# Designing a minibinder against a chagasin domain protein

The target is the proteinase inhibitor I42 chagasin domain-containing protein from the PVC group.

Target sequence: MDQKFEGTPKAALRLEGRKVIRADVENNWGSRMQWKVSRDGKELATVGAGIEPAFEHADATPGKYEIVLQMFKYVSYAKDKDGKFTASLYVDISTPVTYTL

Starting binder sequence: HPSRAEILRLLKKYGPEDPEVLRLFKEFKLFQVEKFIKDFSENEGKPPTLQDLIDLAKWEAEFDLKEAGKDPKKVDLDKIFKDDPEFVKKLKAQ

Predicted structure:
């Protein structure tokens, strides 16, 4: 158990035009994943990345886009009144890919 | 165990009612629980309780079901996890 989850998850990304494709996740924690989309340094959207390895953001507004894959991590173990864990963080598990429109 | 992506595909295609999908889903939950125990123990300096592990399994299953296109409110998560003596036994063995 001590070494089973050592290391940060990592997945390589590549672009095919505006379509982002992830490789298999190395050191996979098995937690939820999302795509984070930014344009010109401002976050636009987060989109679930659980099933499909490919993602294409539909917005064609001109600007510099960054897309990064993130994986969920619990950062607090406090629970709300319904028993649900209340604090979390999505951590980057890829370098971002960029394209300019 | 299958990856999370494979579990989600199985849940989407066959649903959580399929006995083999459910078996694999529970095995995947034990994997997620194992990670949680490690992280919780490091952060809190003590192990999580059995109730914490049951809560985690149910909470993460809600997200998995939603991502697979299923309505978690139509799935009896207590029957699947809390009230399954073999699953609870495996949680206690963690």
């Amino acid at each position: 158990m001590d070494q089973k989850f050592e290391g940060t998850p990592k997945a390589a990304l590549r672009l095919e035009g505006r379509k982002v494709i992830r490789a298999d996740v190395e050191n996979n924690w098995g937690s939820r994943m999302q795509w984070k989309v930014s344009r010109d340094g401002k976050e636009l959207a987060t989109v679930g990345a659980g099933i499909e390895p490919a993602f294409e953001h539909a917005d064609a507004t001109p600007g510099k886009y960054e897309i990064v894959l993130q994986m969920f991590k619990y950062v607090s173990y406090a629970k709300d009144k319904d028993g649900k864990f209340t604090a979390s963080l999505y951590v980057d598990i890829s370098t971002p890919v960029t394209y300019t429109l | 165990h299958p990856s999370r992506a494979e579990i989600l595909r199985l849940l989407k295609k066959y649903g959580p009612e399929d006995p083999e999908v459910l078996r694999l889903f529970k095995e995947f939950k034990l994997f997620q629980v194992e990670k949680f125990i490690k992280d919780f123990s490091e952060n809190e300096g003590k192990p999580p309780t059995l109730q914490d592990l049951i809560d985690l399994a149910k909470w993460e299953a809600e997200f998995d079901l939603k991502e697979a296109g299923k309505d978690p409110k139509k799935v009896d998560l207590d029957k699947i996890f809390k009230d399954d003596p073999e699953f609870v036994k495996k949680l206690k063995a963690q």

All structures and outcomes are computed rather than measured, with each effect judged by comparing predicted interfaces.

## Helix 3 beside the target's R32 and K84

The first variant makes the replacement E60Y. Binder E60 forms a salt bridge with target R32 and a hydrogen bond with target Y74. My read on E60Y is a large predicted loss in affinity, so the starting design remains the current lead. The binder can no longer be placed reliably, perhaps because a bulky, neutral ring cannot stand in for the carboxylate.

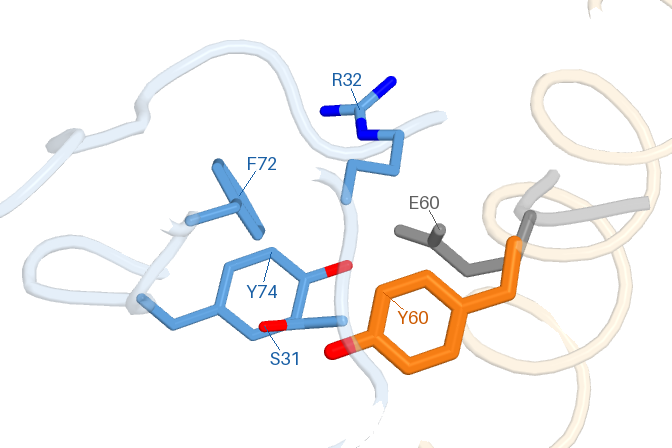
E60Y, with the old side chain in gray, the new one in orange, and target S31, R32, F72 and Y74 in blue. Throughout, dashed lines are the polar contacts of just the one model drawn; the text goes by what most predictions agree on, which may be fewer bonds.

W59E replaces a tryptophan resting against target K84. Relative to the current lead, it is predicted to bind better, and it is carried forward. Glutamate keeps that contact and adds a hydrogen bond to the backbone of target F85. Its negative charge probably suits the nearby lysine too.

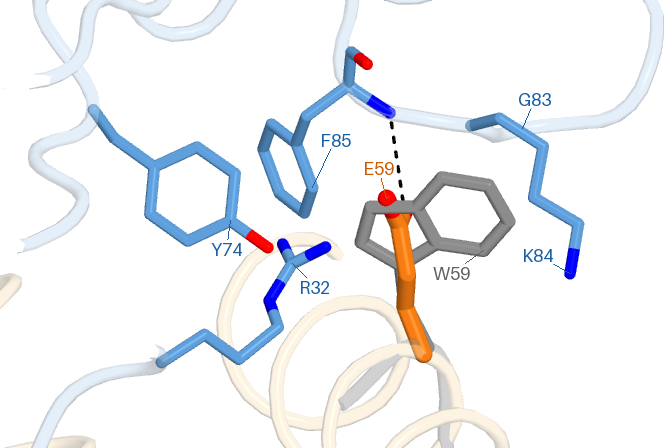
W59E with target R32, Y74, K84 and F85.

## Helices 2 and 3 along the target's aromatic residues

F31N and E44P come together. Binder F31 touches target K4, F5 and W29, while binder E44 meets target S76 and Y77. Predicted binding holds, and without a gain, replacements are not kept. Neither new residue makes a lasting target contact, suggesting that the original contacts are dispensable.

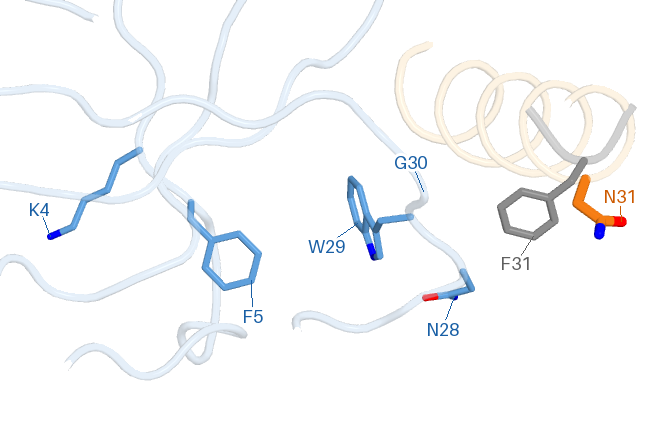
F31N with target K4, F5 and W29.

F40V shrinks a side chain lying against target Y74, S76 and Y77. Computed binding is essentially unaltered. Valine reaches the same residues plus target V75, so a smaller hydrophobic group seems sufficient.

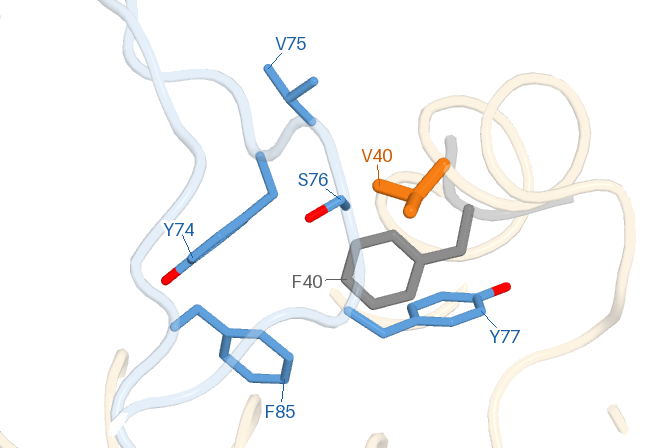
F40V with target Y74, V75, S76 and Y77.

E60V revisits the glutamate linking target R32 and Y74. I read this prediction as a loss in affinity. Valine only grazes target G30, and the binder shifts position. Since both a large and a small neutral residue fall short, glutamate's charge and hydrogen bonding probably matter here.

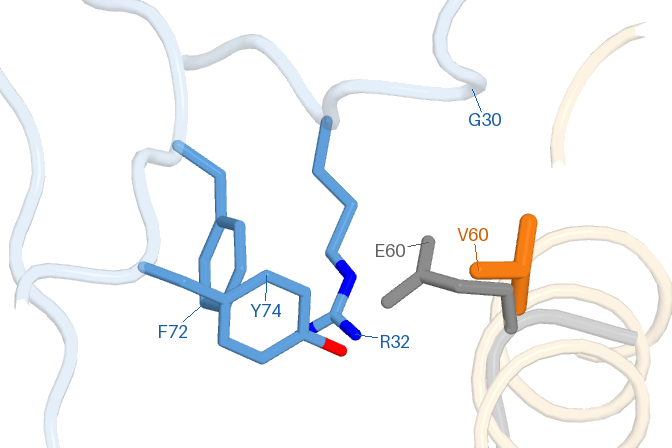
E60V with target G30, R32 and Y74.

F31W enlarges the ring beside target K4, F5 and W29. Against the current lead, the variant is expected to bind about the same. Tryptophan settles against target W29 and G30, again suggesting a tolerant position.

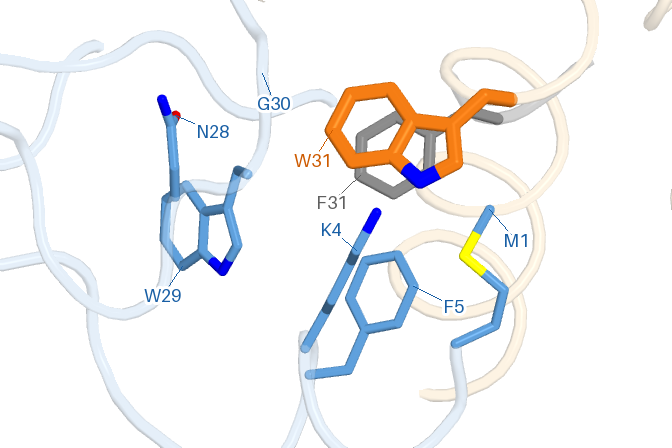
F31W with target K4, F5, W29 and G30.

The next variant pairs F28H with E59Q. Binder F28 contacts target G30, and binder E59 meets target K84 and the F85 backbone. In the model, binding holds. Histidine only brushes the glycine, while glutamine keeps the backbone hydrogen bond and adds another to target Y74. Charge at position 59 may therefore be optional, although the replacements could offset each other.

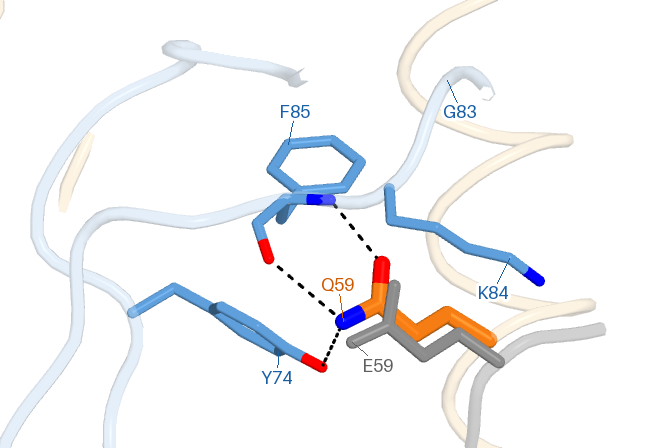
E59Q with target Y74, K84 and F85.

## Contacts around the target's I51 and F5

R4W replaces a helix 1 arginine lying alongside target R32. The computed result is weaker binding. Tryptophan touches target G30 and I51 instead, while binder L8 loses target G50 and binder Q32 loses its hydrogen bond to the target G30 backbone. The rigid ring probably displaces its neighbors.

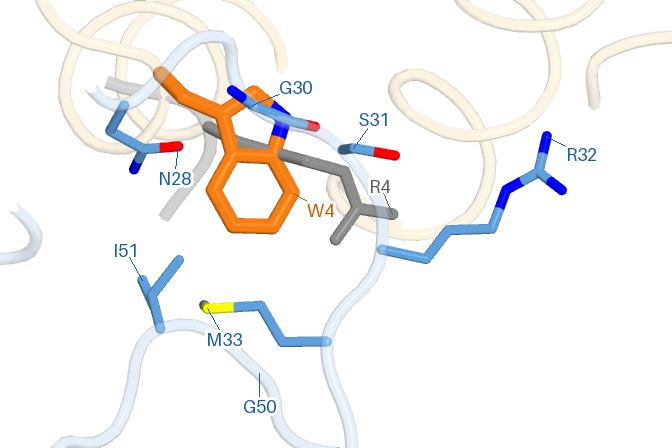
R4W with target G30, R32, G50 and I51.

L8Y accompanies D55L. Binder L8 sits against target G50 and I51, while binder D55 forms a salt bridge with target K79 and touches target F85. My read is a large drop in predicted affinity. Tyrosine finds no stable contact, and leucine stays beside both partners without the charge pairing. Poor fit, the missing salt bridge or both could be responsible.

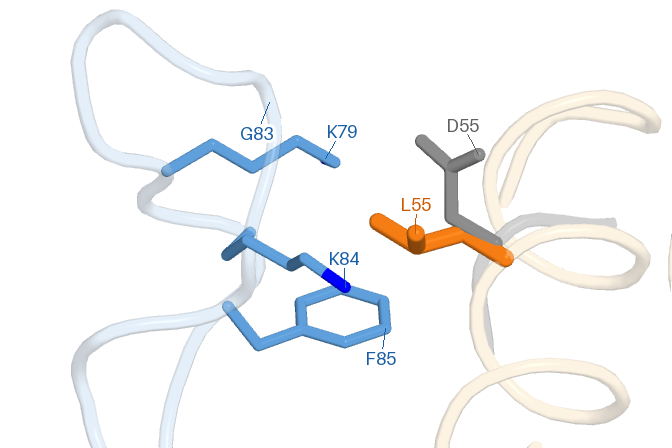
D55L with target K79 and F85.

K35I changes a lysine lying across target F5 and W29. Relative to the current lead, it is predicted to bind similarly. Isoleucine retains only target W29, suggesting that hydrocarbon contact with this ring can substitute for the lysine.

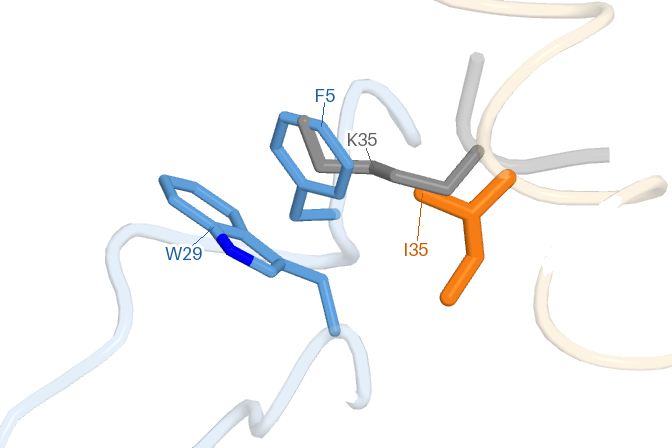
K35I with target F5 and W29.

R4E reverses the charge beside target R32, while P47V replaces a loop proline that skims target Y77. Modelled binding worsens sharply. Glutamate makes only glancing contacts with target G30 through M33, and valine has no consistent partner. An acid near an arginine does not guarantee a salt bridge. Lost packing at position 4 or a loosened loop might explain the result.

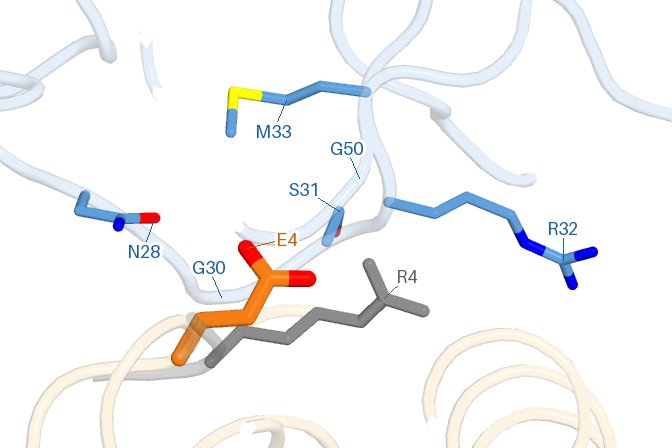
R4E with target G30, S31, R32 and M33.

R9Y comes with E34Y. Binder R9 touches target I51, and binder E34 contacts target F5 and forms a salt bridge with target K4. Computed binding is weaker. Binder Y9 has no persistent contact, and binder Y34 touches only target K4, without charge pairing. Either change could account for the decline.

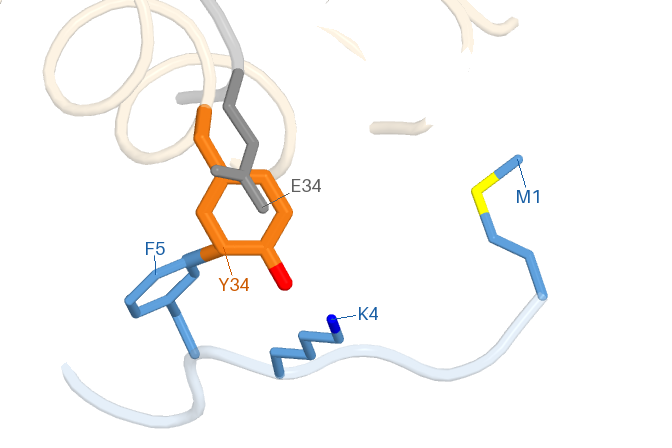
E34Y with target K4 and F5.

E34W and K38L replace that same glutamate and a lysine adjoining target F5. I read the pair as a predicted loss in affinity. Both new residues touch target F5, but the salt bridge to target K4 disappears. That bridge also vanishes with F40V and F31W, so its loss alone is an unconvincing explanation.

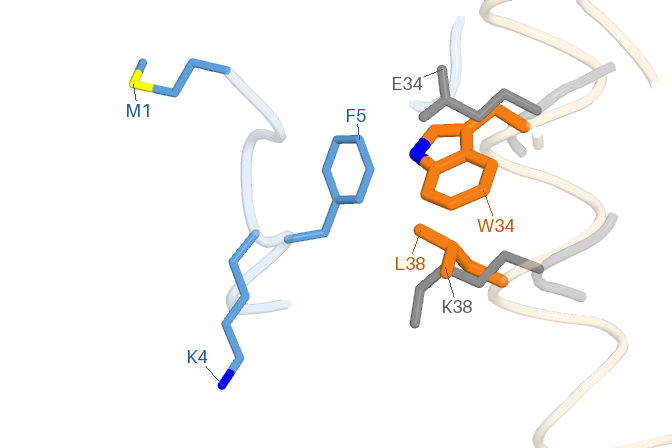
E34W and K38L with target K4 and F5.

## The target's Y77 to F85 loop and other loop contacts

N43L is combined with F63Y. Binder N43 lightly brushes target K73, Y74 and V75, while binder F63 leans against target R32. This variant is predicted to bind better than the current lead, and both replacements are carried forward. Leucine reaches target Y77, tyrosine retains target R32, and binder E67 gains a hydrogen bond to the target A49 backbone. Leucine covering an aromatic ring is a plausible benefit, but neither replacement is tested alone.

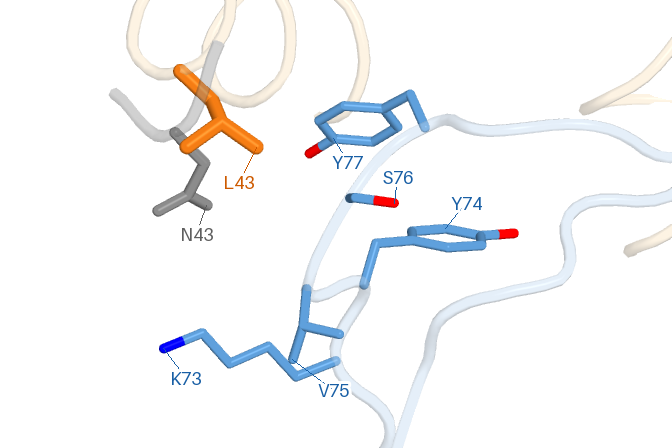
N43L with target K73, Y74, V75 and Y77.

L8I changes the branching of the side chain against target G50 and I51. Predicted binding worsens greatly. Isoleucine keeps only target I51, binder R4 loses target R32, and binder R9 loses its hydrogen bond to the target I51 backbone. As L8Y also hints, leucine's particular shape may seat helix 1.

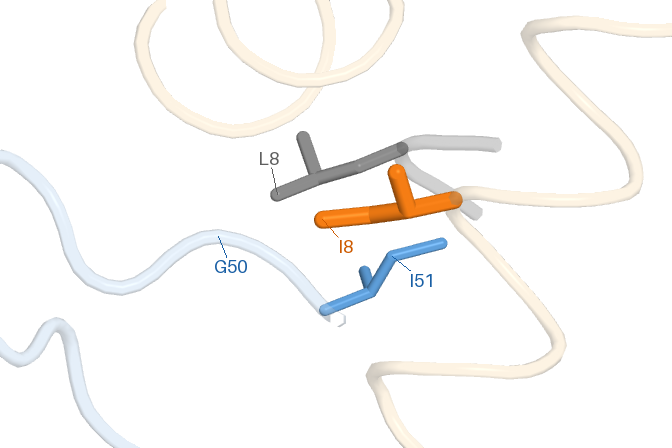
L8I with target G50 and I51.

Q51Y and D55Y both alter helix 3. Binder Q51 grazes target K79, while binder D55 forms a salt bridge with it and touches target G83 and F85. The computation gives much weaker binding. Binder Y51 scarcely reaches target D82 and G83, and binder Y55 lies against target K84 and F85. Losing the salt bridge is a likely cause, shared with the D55L variant, though neither variant isolates it.

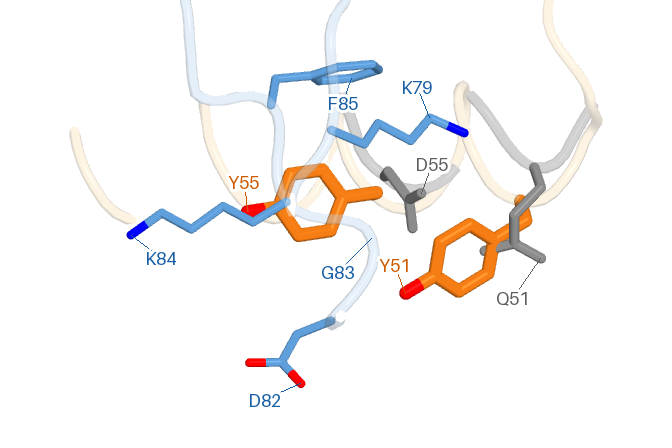
Q51Y and D55Y with target K79, D82, G83, K84 and F85.

K35Q returns to the lysine across target F5 and W29. My read is a predicted loss in affinity. Glutamine keeps only target W29, just as isoleucine does, so these contacts do not explain their different outcomes. A polar amide may suit the ring less well, but the two variants also start from different leads.

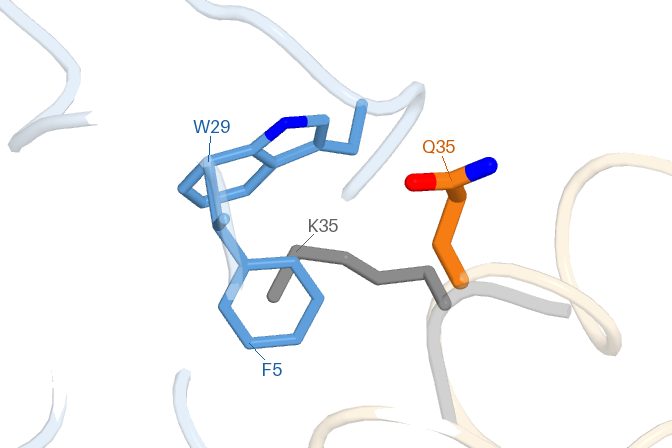
K35Q with target F5 and W29.

## The whole interface

The best design carries W59E, N43L and F63Y. It is predicted to bind far better than the start, with a confidently modelled interface.

Final binder sequence: HPSRAEILRLLKKYGPEDPEVLRLFKEFKLFQVEKFIKDFSELEGKPPTLQDLIDLAKEEAEYDLKEAGKDPKKVDLDKIFKDDPEFVKKLKAQ

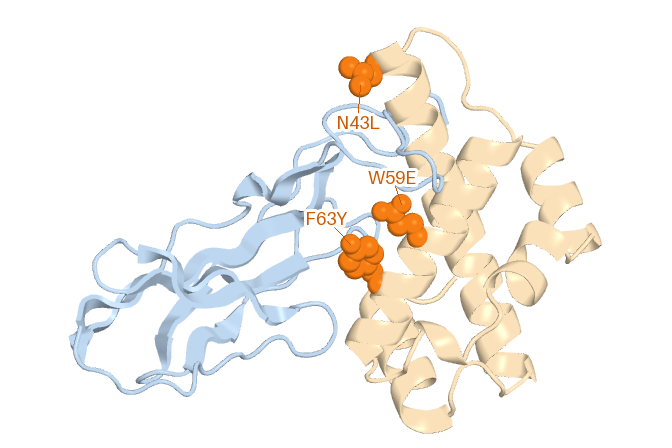
The final complex, with the target in pale blue, the binder in pale orange, and the side chains changed by W59E, N43L and F63Y as orange spheres.

The predictions favor an acidic helix 3 facing the target's basic residues. The clearest case is binder E60, which links target R32 and Y74, while paired replacements also point to binder D55 opposite target K79. Position 59 suits glutamate, or possibly glutamine, able to hydrogen bond to the target F85 backbone.

On helix 1, they favor arginine at position 4 alongside target R32, and leucine at position 8 against target G50 and I51. Binder L43 and Y63 are favored as a pair, facing target Y77 and R32 respectively. Binder positions 31, 40 and 44 appear more forgiving, and position 35 accepts lysine or isoleucine.

To preserve predicted binding, avoid neutral replacements for binder E60, added bulk or altered branching at positions 4 and 8, and glutamine at position 35. Be wary, too, of trading the acids at positions 34 and 55 for large hydrophobic or aromatic side chains.